# Fitting a helical minibinder to an ester cyclase

The surface this binder covers is built mostly from beta strands, with a hydrophobic patch, charged side chains beside it and backbone groups open to hydrogen bonding. It belongs to an ester cyclase from Alphaproteobacteria.

Target sequence: MASFHDIATRWLDLWNGDTTALDAIVAESVITHAVLIGQVTEEPMIGRDALGSWIAQMQAAMPALRFSVEVGPLIDGDLIALRWRVQGEHGAARVSFTGTDMLRVAGERIVEYWVNSDTSLMMAQMQAASPPS

Starting minibinder, 94 residues: MSKIEEIKEFLEEQSKKAKELKEKAKKGEATEKELKLLRYYNQHANLFMFAQIAIRVLENGDLSDEERDKIMKEIDKMYDELKEILENYIKKNQ

This is the structural model for those sequences.
Amino acid sequence: MASFHDIATRWLDLWNGDTTALDAIVAESVITHAVLIGQVTEEPMIGRDALGSWIAQMQAAMPALRFSVEVGPLIDGDLIALRWRVQGEHGAARVSFTGTDMLRVAGERIVEYWVNSDTSLMMAQMQAASPPS
Amino acid sequence: MSKIEEIKEFLEEQSKKAKELKEKAKKGEATEKELKLLRYYNQHANLFMFAQIAIRVLENGDLSDEERDKIMKEIDKMYDELKEILENYIKKNQ
């Protein structure tokens, strides 16, 4: 049986380009909650295919970025909590920012995912690299 | 009061406040200030949740000294950050 540590490791592998992890560790009916700045409400993303497409879009948009775990995995009941850092180049910018993932596991698969990212820092780093207009 | 107890008290207080604001918003009774504060809680919900999980792991986990120190440093940093943002938010909206 896959441990919660094994799931967390493969979750990072997925975000770092190992697409075989998606079907191995994510439930078909996974619910994804991304918090967007300034929104009053948000709709969750439903399903493994949708999550996989979002990950693929992010990887295509930012192919030089790499994720690592700074704190965790922290395991509390059926939850895995991770404090991660992503680093690399995106366009002219060198980015480095952190975020937090919470993953609920059932039947050795992720069934629910919450993510928060320091997008304000990312945006500032990208702006600093852009030429003034 | 220990640092962990201080952080727990802060998290419990904010959780209670966030719940009250959410209920007011559902009833259409929240002021504009209260809706802005609710957005603060929504925007930082993952950090609040992470800190709560981390405290439970610190209290109940079988952790090495290194692991414990690493977790404590992170939640202390999160606590300072969340507290500073909240204080600035309240000051701006007074």

All structures and binding effects here are computed, and none has been measured.

At the start, binder helix 2 lays M49, F50 and I53 on the hydrophobic patch, flanked by N46 and R56. Helix 3 adds contacts with target E70, V71, L74 and R83. Each trial mutates the best design so far, and mutated positions always belong to the binder.

## 1. Positions 47 and 74

Problem: What do L to F at position 47 and E to D at position 74 do together?

Solution: Predicted affinity is lower, so both are dropped. L47 grazes target R83, T100 and N116, while F47 makes no lasting contact. D74 still touches target V71 but loses the salt bridge to R83. Aspartate may be too short, though neither mutation is tested alone.

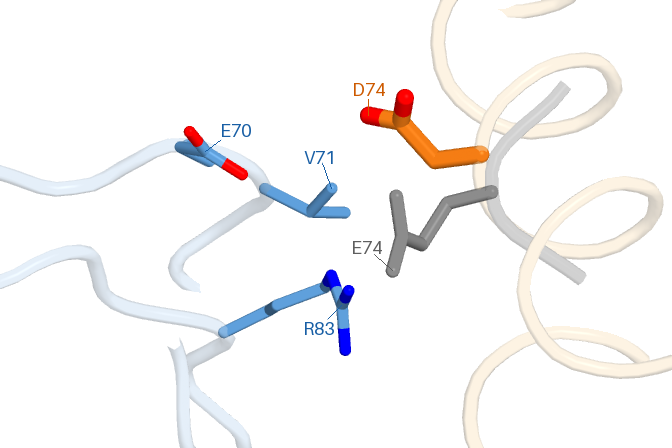
E to D at position 74, with the old side chain gray, the new one orange and target E70, V71 and R83 blue. Dashes in these pictures mark polar contacts in a single prediction; a bond that most other predictions lack is treated as absent in the text.

## 2. Position 56

Problem: How does R to Y at position 56 fare?

Solution: The predicted effect is strongly negative. R56 forms a salt bridge with target D76, which neutral tyrosine cannot reproduce. The variant has no reliable bound structure, so charge loss is an inferred cause. Arginine stays.

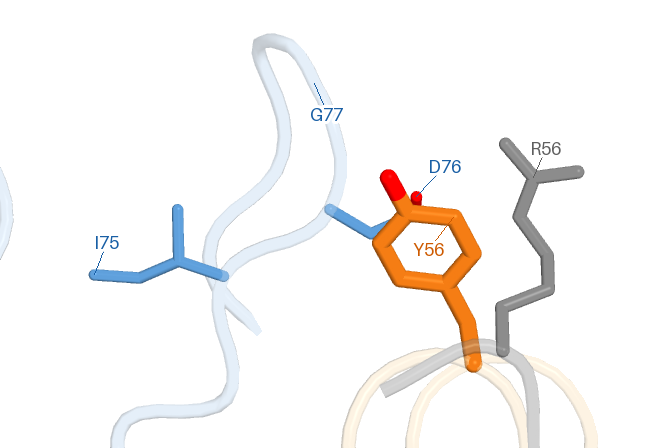
R to Y at position 56, laid onto the earlier pose near target I75, D76 and G77.

## 3. Position 50

Problem: What follows from F to V at position 50?

Solution: The modelled interaction gets much weaker. F50 sits among target V71, L74, A81, L82, R83, T100 and M102. With valine, the binder's placement becomes uncertain, probably because so small a side chain cannot cover the patch. Phenylalanine stays.

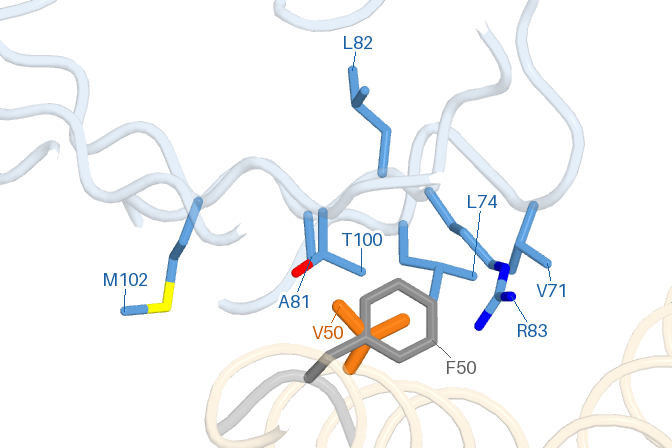
F to V at position 50, among target residues including L74, A81, R83 and M102.

## 4. Position 78

Problem: What does M to E at position 78 do?

Solution: It is predicted to impair binding severely and is discarded. M78, on helix 3, rests against target R83. Glutamate might seem a natural partner for arginine, yet no dependable complex emerges. The contacts do not explain why.

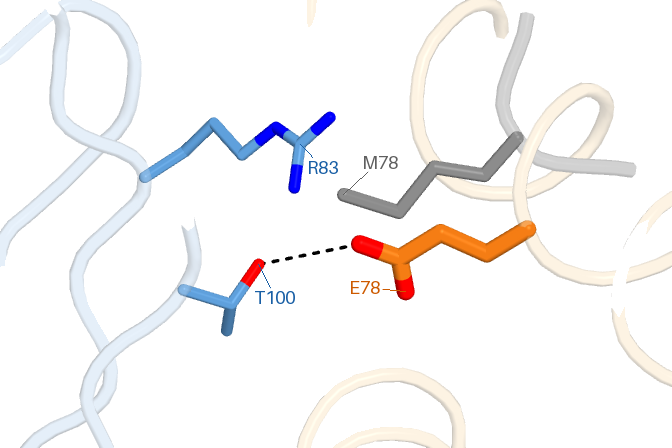
M to E at position 78, beside target R83 and T100.

## 5. Position 46

Problem: What happens with N to W at position 46?

Solution: Predicted affinity is far lower, so asparagine remains. N46 fits against target M102, W114, V115 and N116 and hydrogen-bonds to the V115 backbone. The variant cannot be placed reliably, perhaps because tryptophan is too bulky for this close polar contact.

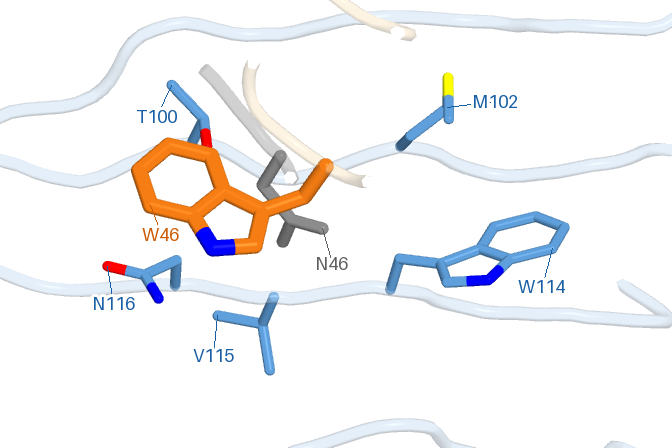
N to W at position 46, with target T100, M102, W114, V115 and N116.

## 6. Position 56

Problem: What is the effect of R to A at position 56?

Solution: It is expected to reduce affinity sharply and is not kept. Alanine has neither the reach nor the charge to pair with target D76, and the bound arrangement becomes unclear. As with tyrosine, the missing salt bridge is the likely cause.

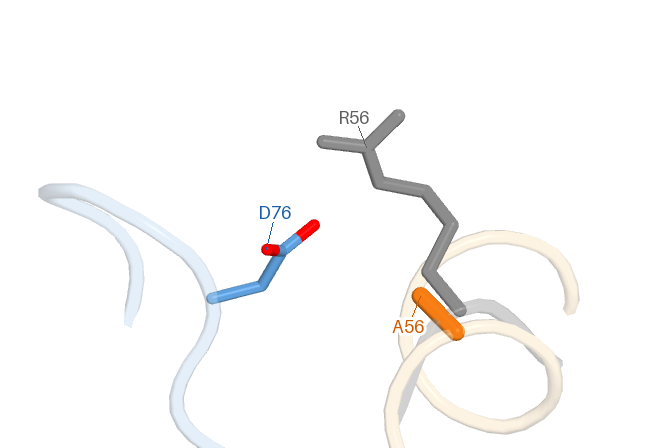
R to A at position 56, opposite target D76.

## 7. Position 57

Problem: How does V to L at position 57 change things?

Solution: The modelled interaction gets weaker, and valine stays. V57 brushes target L74, I75 and D76, whereas leucine presses against L74. Binder I53 loses contact with target A81, and binder N46 moves its hydrogen bond from the backbone of target V115 to that of T100. The extra bulk may shift the helix.

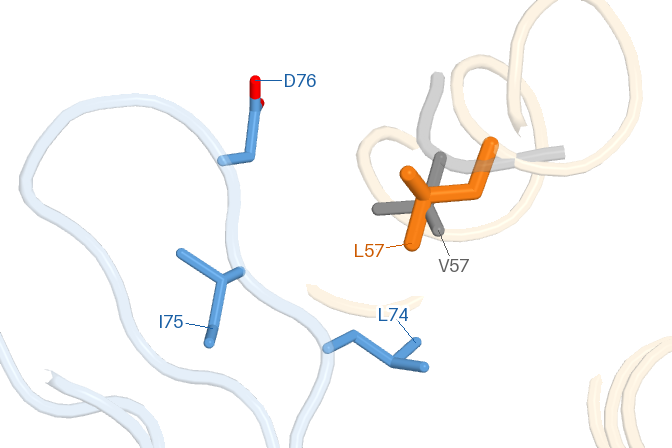
V to L at position 57, near target L74, I75 and D76.

## 8. Position 47

Problem: What comes of L to S at position 47?

Solution: It is predicted to improve binding and joins the best design so far. Leucine only skims target R83, T100 and N116, and serine has no consistent contact, so no new bond explains the gain. A small polar residue may better suit these polar neighbours.

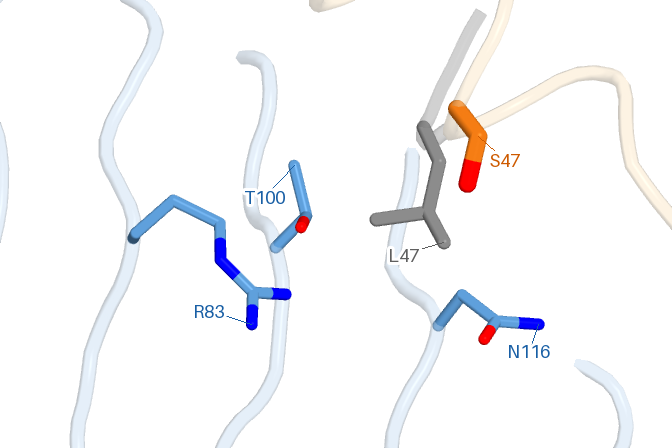
L to S at position 47, near target R83, T100 and N116.

## 9. Positions 46 and 50

Problem: What about N to S at position 46 with F to N at position 50?

Solution: The predicted effect is strongly negative, and both are rejected. N46 lies against target V115 and N116, and F50 covers the hydrophobic patch. The variant has no trustworthy placement. Serine may fall short and asparagine may be too polar, but their effects cannot be separated.

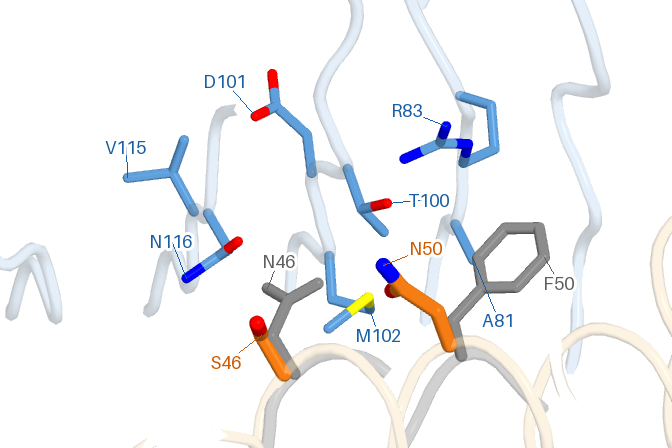
N to S at position 46 and F to N at position 50, laid onto the earlier pose near target A81, R83, M102 and V115.

## 10. Positions 42 and 62

Problem: How do N to I at position 42 and D to S at position 62 fare?

Solution: Predicted affinity is higher, and both are carried forward. I42 settles against target loop residue E42, which asparagine only grazes. Position 62, in a binder loop, has no stable contact before or after.

Elsewhere, binder N46 gains a hydrogen bond to the target H33 backbone, S47 gains one to target N116, and I53 reaches target M102, while M78 leaves target R83. Helix 2 may be seated better, though this trial cannot credit either mutation alone.

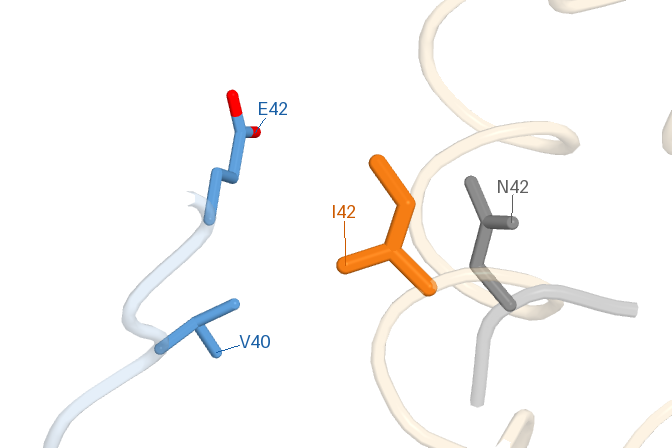
N to I at position 42, beside target V40 and E42.

## 11. Position 57

Problem: What does V to I at position 57 do?

Solution: The modelled interaction gets much weaker, so valine remains. Both side chains touch target L74, but binder N46 loses its hydrogen bonds to target H33 and V115, and S47 loses its bond to target N116. As with leucine, added bulk seems to disturb bonds farther along the helix.

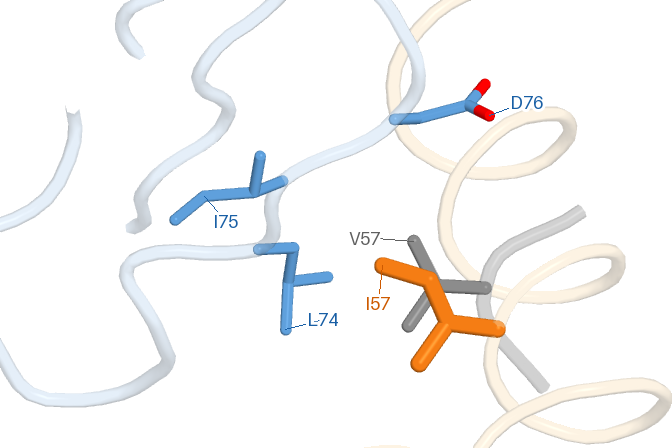
V to I at position 57, near target L74, I75 and D76.

## 12. Positions 54 and 56

Problem: What follows from A to E at position 54 plus R to N at position 56?

Solution: The pair is expected to reduce affinity greatly and is dropped. Glutamate puts a charge where alanine brushes hydrophobic target L74, and asparagine cannot keep the salt bridge to target D76. Either could be responsible, and there is no reliable complex to inspect.

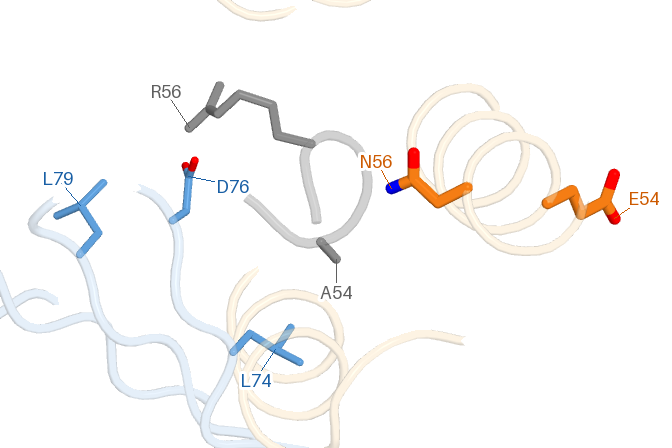
A to E at position 54 and R to N at position 56, laid onto the earlier pose near target L74, D76 and L79.

## 13. Position 81

Problem: What happens with E to D at position 81?

Solution: Predicted affinity is essentially unchanged, and glutamate stays. Neither residue holds a target contact from this part of helix 3, which probably explains the indifference.

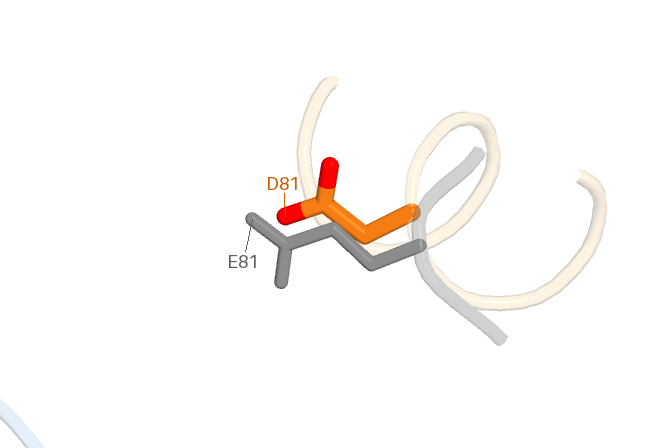
E to D at position 81, with no target residue close enough to draw.

## 14. Position 42

Problem: How does I to A at position 42 fare?

Solution: The predicted effect is negative, so isoleucine remains. Alanine touches target V40 instead of E42, and binder F50 loses contact with target R83. A larger side chain against this loop may help position the helix.

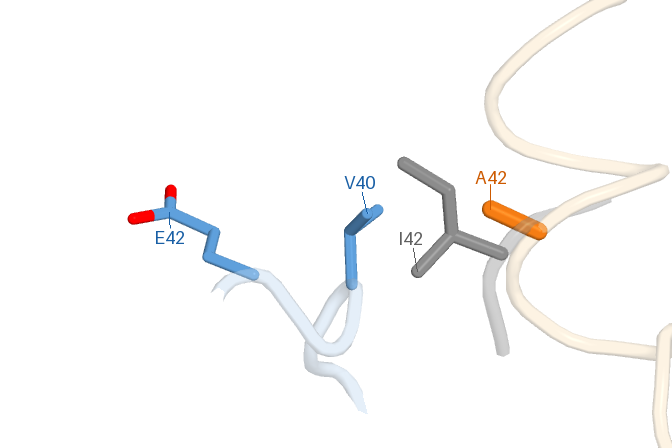
I to A at position 42, beside target V40 and E42.

## 15. Position 70

Problem: What is the effect of K to Y at position 70?

Solution: Predicted affinity is far lower, and lysine stays. K70 hydrogen-bonds to the backbone of target E70. Tyrosine leans on target V71 instead, and binder N46 loses its bond to target H33. Aromatic packing appears to be a poor substitute for the polar link.

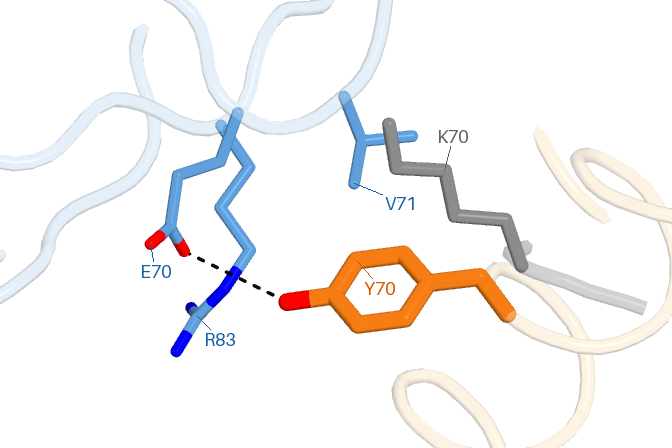
K to Y at position 70, near target E70, V71 and R83.

## 16. Positions 50 and 56

Problem: What do F to L at position 50 and R to H at position 56 do together?

Solution: They are predicted to impair binding severely, and neither is kept. Leucine offers the hydrophobic patch less surface, while histidine, shorter and mostly neutral, is an unlikely partner for target D76. With the binder's placement unresolved, either or both may be responsible.

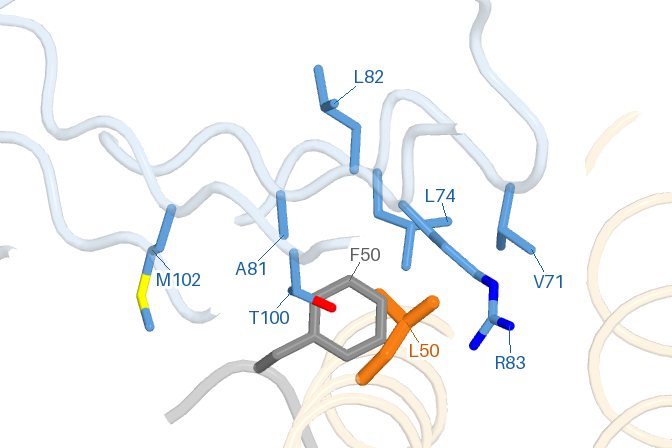
F to L at position 50, among target residues including L74, A81, R83 and M102.

## 17. Positions 76 and 81

Problem: What comes of D to S at position 76 with E to D at position 81?

Solution: The predicted effect is about neutral, and the pair is not adopted. Neither of these helix 3 positions engages the target steadily, before or after.

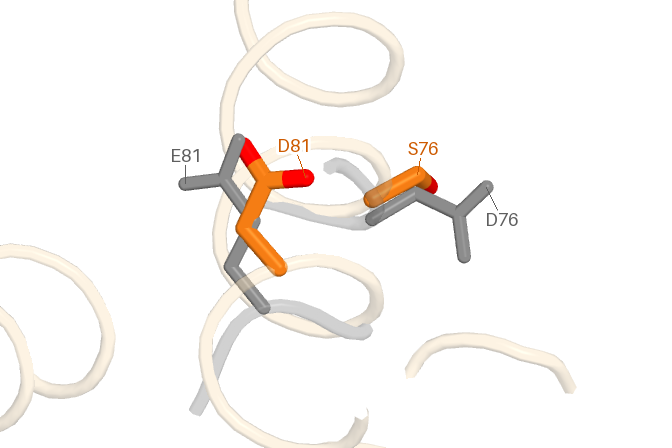
D to S at position 76 and E to D at position 81, with no target residue close enough to draw.

## 18. Position 43

Problem: How does Q to N at position 43 fare?

Solution: The modelled interaction stays about as strong, and glutamine remains. Q43 lightly touches target V35 and N116, while the shorter amide grazes only N116. These marginal contacts seem to matter little.

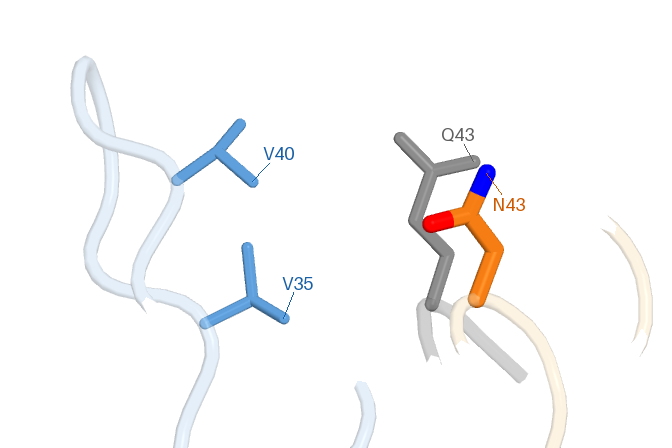
Q to N at position 43, near target V35 and V40.

## What this target wants

The best design overall comes from trial 10 and carries N to I at position 42, L to S at position 47 and D to S at position 62. Its predicted affinity is far higher than the starting design's, and its interface is modelled with confidence.

Final sequence: MSKIEEIKEFLEEQSKKAKELKEKAKKGEATEKELKLLRYYIQHANSFMFAQIAIRVLENGSLSDEERDKIMKEIDKMYDELKEILENYIKKNQ

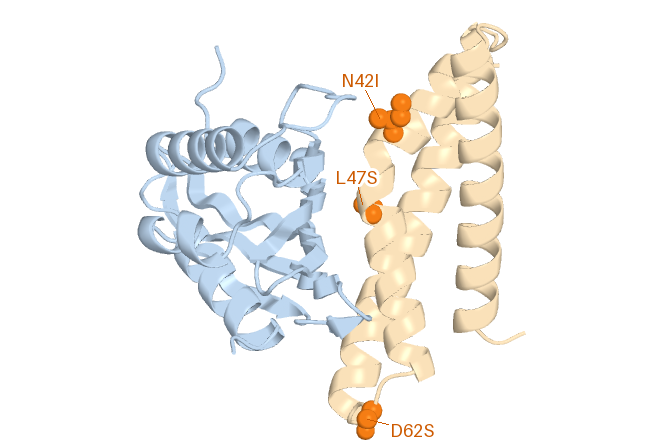
The final complex, with the target pale blue, the binder pale orange and side chains that differ from the start as orange spheres.

The predictions favor a hydrophobic centre on helix 2. Phenylalanine at position 50 covers target L74, A81 and M102, supported by binder M49 and I53. Around it, they favor long charged side chains: binder R56 for target D76, binder K70 for the target E70 backbone and, less certainly, binder E74 for target R83.

Compact polar residues suit the neighbouring strands, with binder N46 bonding to the backbone of target H33 and V115, and binder S47 to target N116. Isoleucine is favored over alanine at position 42, against the target loop.

The models argue against shrinking F50, removing the charge at position 56, and placing tryptophan at 46, tyrosine at 70 or glutamate at 78. They also favor keeping valine at 57, where even one extra carbon is predicted to weaken binding.